The target is an ABM domain-containing protein from Actinomycetota.

Target sequence: MAVIETHTFRLRAGADEEAFLQTDKLVQTAFIANQPGFVRRTTARGIDREWIVIVLWRSDADATAAAAVPHDSVAAFAGFTEAVATKRYTTLD

Starting nanobody, numbered sequentially along the chain: EVQLVESGGGLVQPGGSLRLSCAASGRIDSIDLMGWYRQAPGKGRELVAGIAVRVGKTGYADSVKGRFTISRDNAKNTLYLQMNSLRPEDTAVYYCAFSDGSSYSSWGGGWDYWGQGTLVTVSS

Co-folded model of the target and the binder:
């Protein structure tokens, strides 16, 4: 069954938003787009430095396998963020 | 609860090898992810190698591919990192980490259990 993975976070105080967005694009193009079972990824800006990234995976196993794969773009992305919370949901369709 | 203890760190010359061990105790039958992170001085903690247990797949950072091998002993609760062809830039505190799926992501963190770390120094 397909799964939705959510990642909510704040940008660190003083973080360069333009640089963050370029790094977010790099995660998409250099890493996640190449992972087996990837379907779609969306990044959205919230209020008060809050953000969400939503990833749709074909299966729970695919999402877990991707979590085991290190990538420099992911490490760079993490450097912009604080107060990270993640959740995984099974789709109903 | 899971407790993790690393061992095997030390001082080694460039080109040398080390094998890190991570002994796990407690209930680990629900563990979904196992991995090694490292933290170099003045830098953030980064995932170096990981295993997705249920799928049986492994992943490596580009900087260590072909040099490092992650493995586990299926009969024991032990995770290993074989590090070959070591370079000065591999100098870091290495941590093992496990996740049972309660707060992790497909990238970038939320792993539940961490060891205390073992120092690896590669001196030219």
């Amino acid at each position: 069954m397909a799964v939705i993975e959510t990642h909510t976070f704040r940008l660190r105080a003083g973080a360069d938003e333009e640089a963050f967005l370029q790094t977010d694009k790099l995660v998409q193009t250099a890493f996640i787009a190449n992972q087996p079972g990837f379907v779609r990824r969306t990044t959205a800006r919230g209020i008060d430095r809050e953000w969400i990234v939503i990833v749709l995976w074909r299966s729970d196993a695919d999402a877990t396998a991707a979590a085991a794969v290190p990538h420099d773009s992911v490490a760079a992305f993490a450097g912009f963020t604080e107060a990270v919370a993640t959740k995984r949901y099974t789709t109903l369709d | 609860e899971v407790q993790l203890v690393e061992s095997g760190g030390g001082l080694v010359q460039p080109g040398g090898s080390l094998r890190l061990s991570c002994a796990a105790s407690g209930r680990i039958d629900s563990i979904d992810l196992m991995g090694w992170y490292r933290q170099a001085p003045g830098k953030g903690r980064e995932l170096v190698a990981g295993i997705a247990v249920r799928v049986g797949k492994t992943g490596y950072a580009d900087s260590v591919k072909g040099r490092f091998t992650i493995s586990r002993d299926n009969a024991k609760n032990t995770l290993y990192l074989q590090m070959n062809s070591l370079r000065p830039e591999d100098t870091a505190v290495y941590y093992c980490a496990f996740s049972d799926g309660s707060s992790y992501s497909s990238w970038g963190g939320g792993w539940d259990y961490w060891g205390q770390g073992t120092l690896v120094t590669v001196s030219s």

All structures and binding effects here are model predictions, and experiments might show something different.

Mutant 1 changes the binder's I to T at position 28 in CDR1 and V to G at position 55 in CDR2. I28 has no lasting contact with the target, while V55 rests on target A61. The binder bearing both substitutions is predicted to stick better than the starting design. Neither new residue holds a target contact, so the contacts do not explain the gain. Both substitutions carry forward.

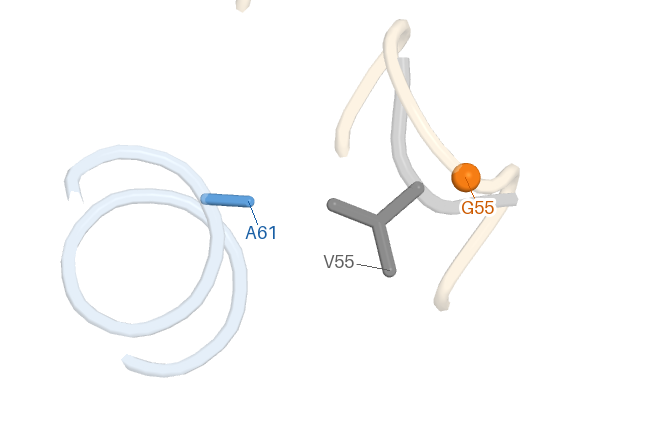
V to G at position 55 beside target A61, with the old side chain in gray, the new one in orange and the target in blue. The close-ups each come from a single predicted structure, whose polar contacts are dashed; a bond that most other predictions lack is treated as absent in the text.

Mutant 2 makes L to Q at position 33 in CDR1 and G to P at position 59 in CDR2. L33 lies against target T64, A67 and A68, and G59 grazes target A68, V69 and P70. In the model, the pair appears to impair binding severely compared with the best design so far. No reliable bound arrangement emerges. A polar amide may suit the alanine-rich helix poorly, or proline may distort the binder's backbone. Neither is kept.

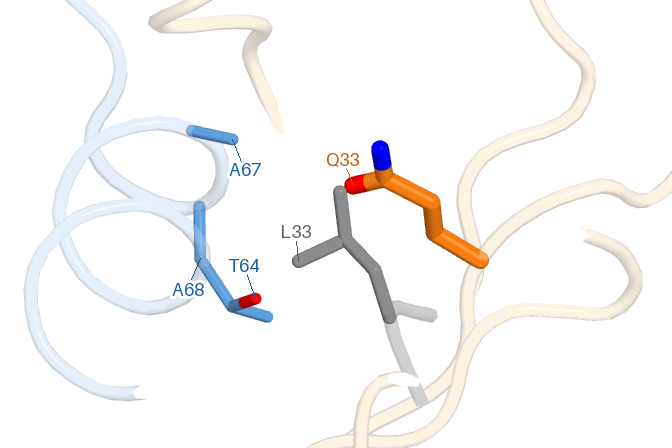
L to Q at position 33, with target T64, A67 and A68.

Mutant 3 combines K to V at position 57 in CDR2 with G to P at position 109 in CDR3. K57 leans on target A65, and G109 has no stable partner. Placed in the best design so far, these substitutions shift predicted binding sharply for the worse and are dropped. The model cannot settle on a complex. Proline may restrict the shape of CDR3, though its effect cannot be separated from the valine's.

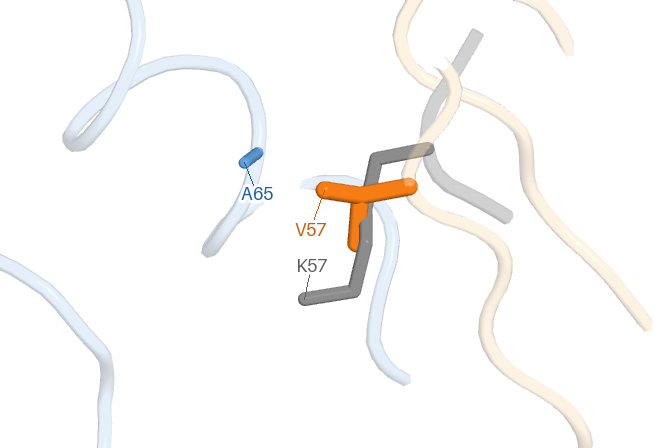
K to V at position 57, with target A65.

Mutant 4 has G to S at position 50 in CDR2 and S to I at position 105 in CDR3. G50 shares a backbone-to-backbone hydrogen bond with target A68, and S105 sits against target T86. Grafting the pair onto the best design so far greatly loosens its predicted grip. The binder's placement becomes uncertain, perhaps because one or both sites lack room for a larger residue. The pair is set aside.

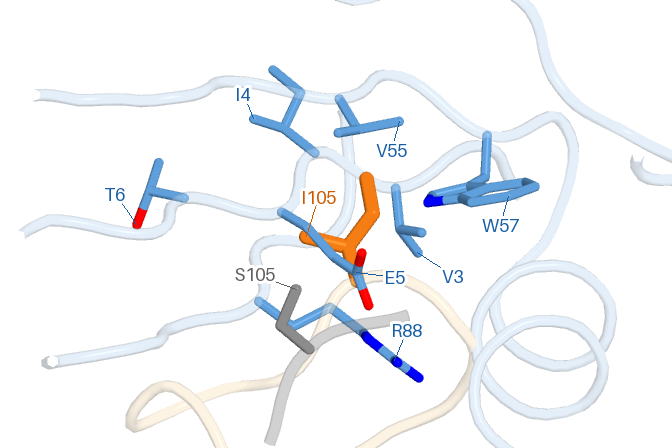
S to I at position 105, overlaid on the earlier pose, near target E5, W57 and R88.

Mutant 5 is W to D at position 111 in CDR3, where the tryptophan only brushes target A67. According to the prediction, this makes the binder worse at holding the target, so W111 stays. There is no dependable complex to inspect. Given how little it touches the target, the ring may matter mainly as support for its own loop.

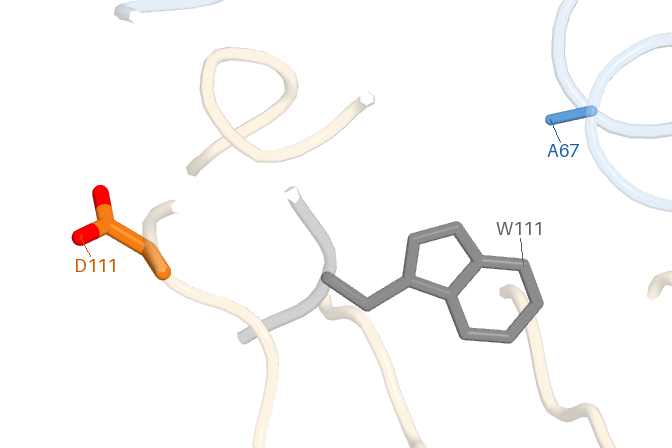
W to D at position 111, overlaid on the earlier pose, with target A67.

Mutant 6 pairs L to I at position 33 with S to G at position 106 in CDR3. L33 covers target T64, A67 and A68, while S106 hydrogen-bonds to target E5 and W57 and nestles against W57 and A63. This binder is predicted to stick far worse than the best design so far and is discarded. It finds no convincing position on the target. Losing the serine hydroxyl or reshaping the side chain on the helix could each be responsible.

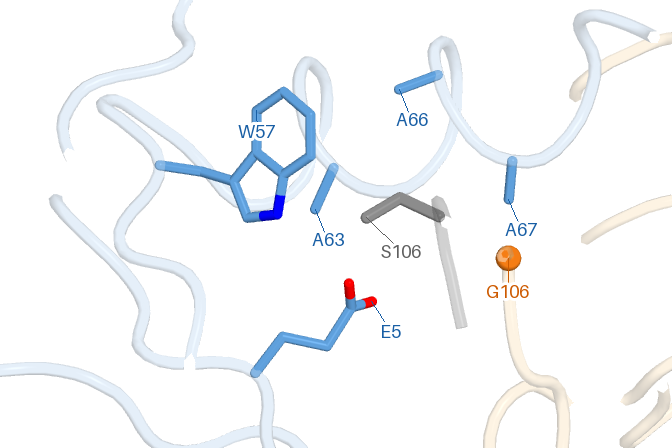
S to G at position 106, with target E5, W57, A63, A66 and A67.

Mutant 7 alters CDR3 with S to R at position 102 and G to M at position 108. S102 skims target T86, and G108 makes only glancing contact with target H7 and V74. The pair appears to improve modelled binding greatly. R102 has no persistent partner, but M108 settles against target H7, F77 and V84, suggesting that its flexible, nonpolar chain fills space that glycine leaves empty. Nearby, binder Y104 trades target A67 for K87, S105 trades target T86 for a backbone hydrogen bond to R88, and W107 reaches target V27. The bond from binder G50 to target A68 is lost. Both substitutions carry forward.

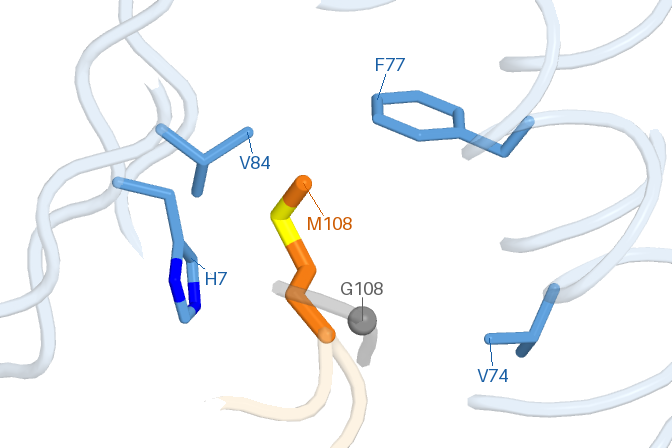
G to M at position 108, with target H7, V74, F77 and V84.

Mutant 8 is G to F at position 59, where glycine lightly touches target A68, V69 and P70. In the best design so far, this substitution shifts computed binding very unfavorably, and it is not retained. No well-defined complex forms in the model. The target probably passes too close here to accommodate a bulky ring.

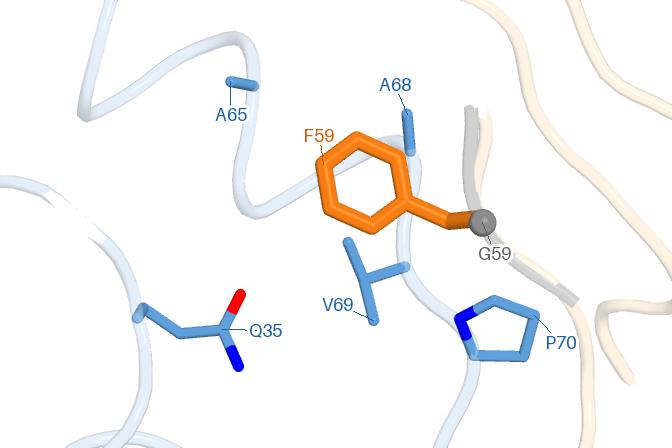
G to F at position 59, overlaid on the earlier pose, with target Q35, A65, A68, V69 and P70.

Mutant 9 is S to T at position 105, whose backbone hydrogen-bonds to target R88. Grafting it onto the best design so far loosens the predicted grip by a large margin. T105 keeps no regular target contact. Binder S106 gains a hydrogen bond to target H7, but binder A52, R54 and Y104 come away from target A65, A61 and K87, respectively. The extra methyl may displace a closely fitted loop, which would agree with the result for isoleucine, also branched next to the backbone. S105 stays.

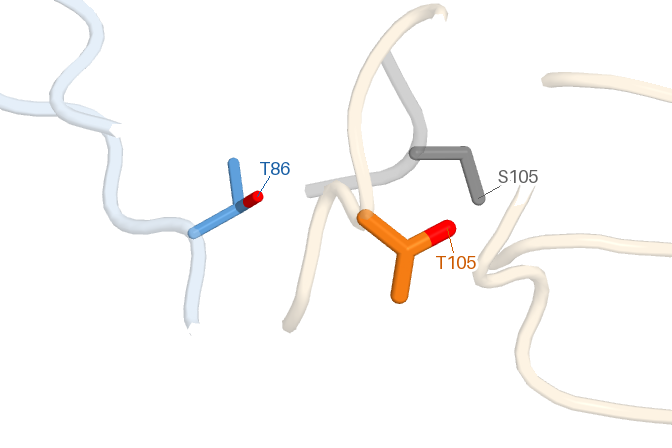
S to T at position 105, with target T86.

Mutant 10 joins K to V at position 57 with S to G at position 99 in CDR3. K57 rests on target A65, and S99 has no consistent target contact. According to the prediction, the binder becomes much worse at holding the target. V57 still meets A65, but binder R54 loses its hydrogen bond to target T64, and binder Y104 and W107 part from target K87 and F31, respectively. Both mutants containing V57 fare badly, yet neither isolates it, and G99 could also slacken CDR3. Both are dropped.

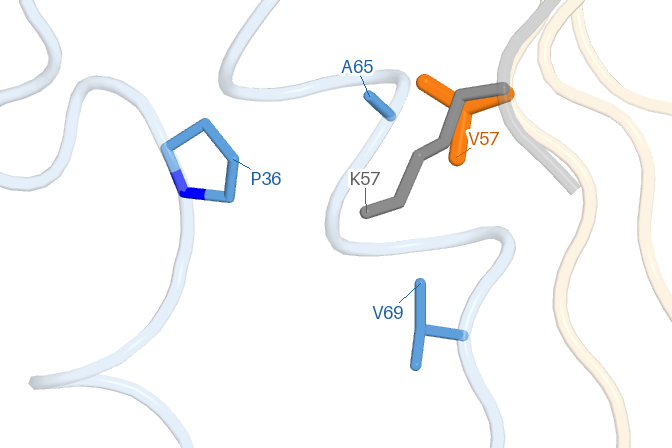
K to V at position 57, with target P36, A65 and V69.

Mutant 11 makes I to G at position 51 in CDR2 and Y to N at position 104 in CDR3. I51 just reaches target A68, while Y104 lies along target T86, K87 and R88. The resulting binder is expected to stick less well than the best design so far. G51 still grazes A68. N104 touches T86 and K87 and hydrogen-bonds to the T86 backbone but no longer covers R88, and binder W107 loses target F77. The smaller side chain may cover the strand less well, or glycine may weaken CDR2. Neither carries forward.

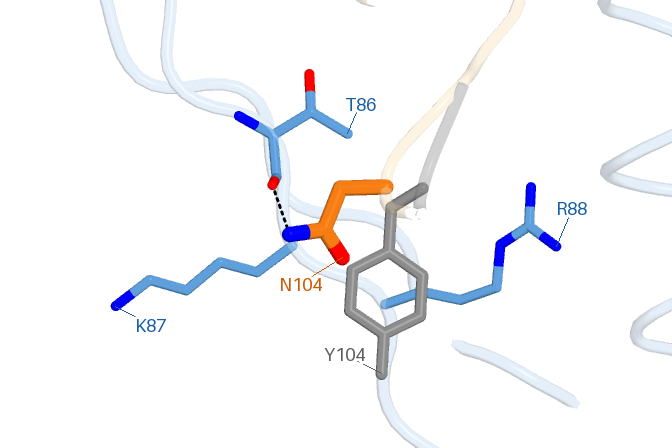
Y to N at position 104, with target T86, K87 and R88.

Mutant 12 is M to G at position 108, where methionine contacts target H7, F77 and V84. The reversal appears to impair predicted binding severely. G108 merely brushes target V74. Binder G50 and Y104 regain contacts with the target helix, but Y104 leaves target K87 and binder S105 loses its bond to target R88. Since R102 is still present, this isolates the methionine as important, probably for its nonpolar packing. M108 stays.

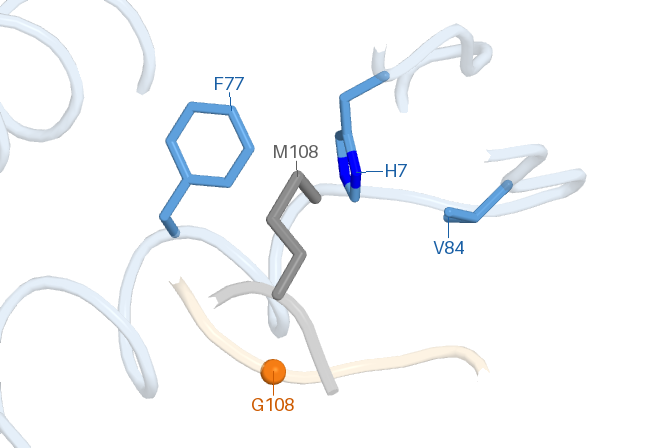
M to G at position 108, with target H7, F77 and V84.

Mutant 13 is G to L at position 55, where glycine holds no target contact. Placed in the best design so far, it shifts predicted binding favorably and is kept. L55 rests on target A61, and binder K57 gains a hydrogen bond to target Q35. The original valine also touches A61, so that contact alone is an incomplete explanation. Leucine's longer reach may fit the helix better, and the gain in mutant 1 may have come from T28.

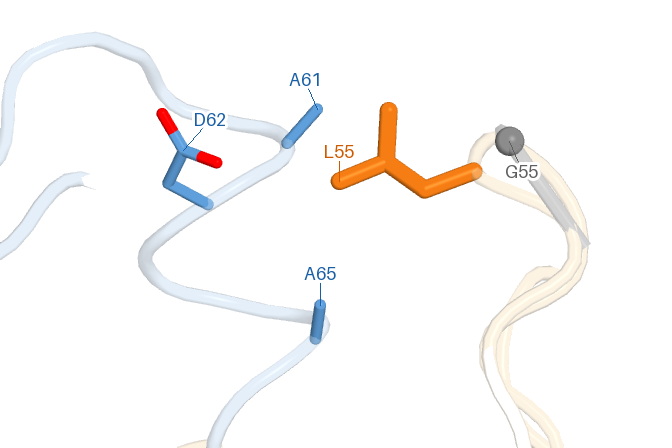
G to L at position 55, with target A61, D62 and A65.

Mutant 14 combines L to G at position 55 with Y to W at position 104. L55 touches target A61, and Y104 spans target T86, K87 and R88. Grafting these onto the best design so far loosens its modelled grip. W104 covers the same strand residues, but G55 gives up A61 and binder R54 no longer presses against target D60. Removing leucine could account for the decline, leaving tryptophan's own effect unclear. The pair is dropped.

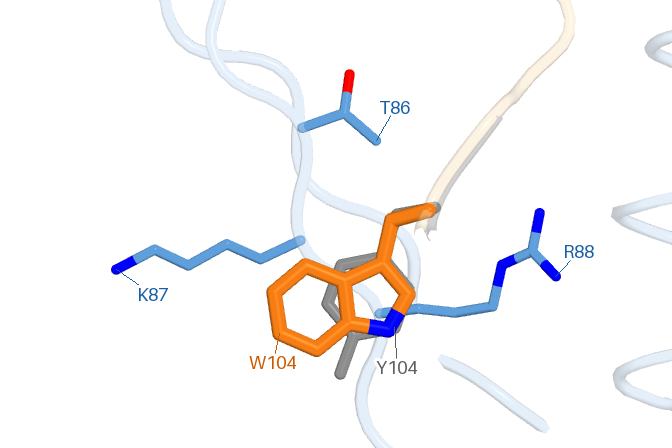
Y to W at position 104, with target T86, K87 and R88.

Mutant 15 pairs Y to W at position 104 with M to G at position 108. Y104 lies on target T86, K87 and R88, and M108 on target H7, F77 and V84. The prediction makes this binder far worse at holding the target, and it is discarded. W104 now rests on target A67, G108 only skims target A78 and V84, and binder K57 loses its bond to target Q35. New contacts from binder D32 and G101 evidently do not compensate. The missing methionine may be explanation enough.

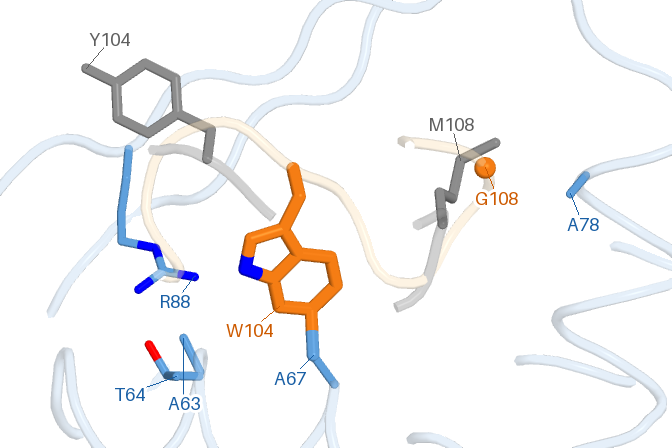
Y to W at position 104 and M to G at position 108, with the old binder overlaid on the new pose, near target A63, T64, A67, A78 and R88.

Mutant 16 alters CDR2 with R to K at position 54 and G to R at position 59. R54 lies against target D60 and A61, forming a salt bridge to D60 and a hydrogen bond to target T64. G59 grazes target A68, V69 and P70. The binder bearing both is predicted to stick far worse than the best design so far. K54 holds no contact despite keeping the charge, R59 meets V69, and binder L55 and K57 lose target A61 and Q35, respectively. Lysine may lack arginine's reach and bonding geometry, or R59 may crowd the interface. Neither is kept.

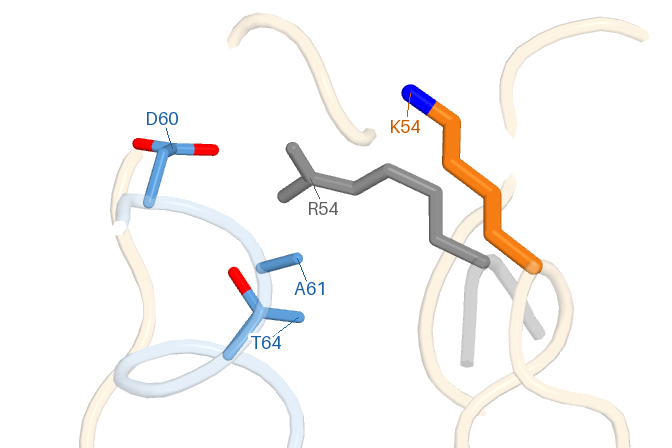
R to K at position 54, with target D60, A61 and T64.

Mutant 17 makes M to G at position 108 with L55 now present, removing the side chain that meets target H7, F77 and V84. The substitution appears to impair computed binding greatly and is dropped. G108 has only faint contact with target V74 and A78, and among other rearrangements binder R54 stops packing against target D60 and A61. Leucine at 55 seemingly cannot make up for the methionine.

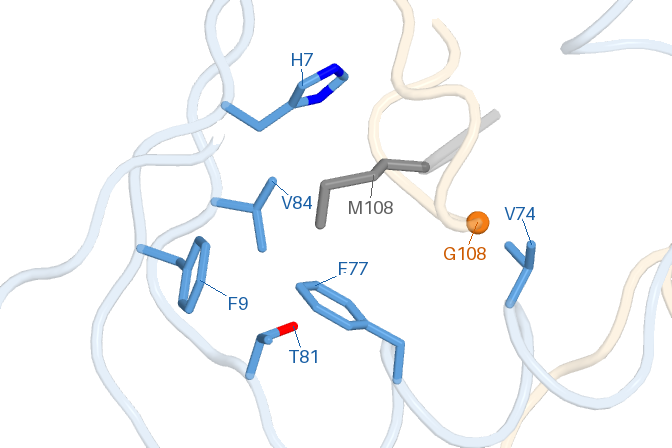
M to G at position 108, with target H7, F9, V74, F77, T81 and V84.

The best design overall is mutant 13, which is predicted to bind far better than the start and has a confidently modelled interface. It carries I to T at position 28, V to L at position 55, S to R at position 102 and G to M at position 108.

Final sequence: EVQLVESGGGLVQPGGSLRLSCAASGRTDSIDLMGWYRQAPGKGRELVAGIAVRLGKTGYADSVKGRFTISRDNAKNTLYLQMNSLRPEDTAVYYCAFSDGRSYSSWMGGWDYWGQGTLVTVSS

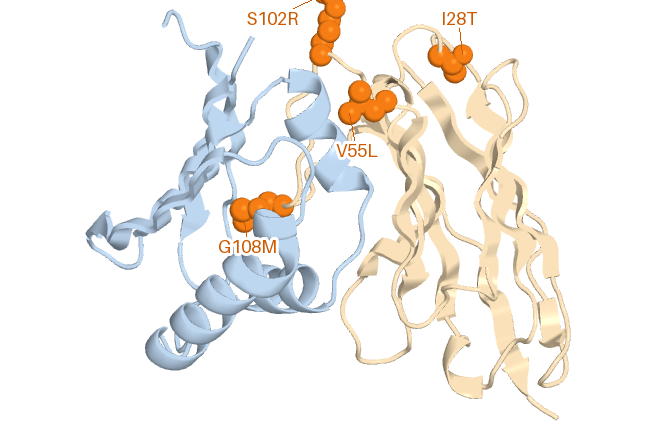
The whole final complex, with the target in pale blue, the binder in pale orange and the side chains that differ from the start as orange spheres.

The predictions favor a binder that brings large nonpolar CDR3 side chains to the surface around target H7 and F77. M108 has the clearest support. Beside it, binder W107, never substituted, hydrogen-bonds to target H7 and lies among target V27, F31, I32, A66, V74 and F77. Along the target strand from T86 to R88, the favored arrangement is a small, unbranched serine at binder position 105 and a tyrosine at 104, although the tyrosine is never tested alone.

On the target helix from D60 to A68, the predictions favor leucine at binder position 55. With less direct evidence, they also favor keeping the binder's nonpolar L33, its R54 for the salt bridge to target D60, and its K57 for the hydrogen bond to target Q35. Binder T28 and R102 have no demonstrated benefit of their own. The changes to avoid in the binder are stripping the side chain from 108, adding bulk at G59, branching at 105 and replacing W111 with aspartate.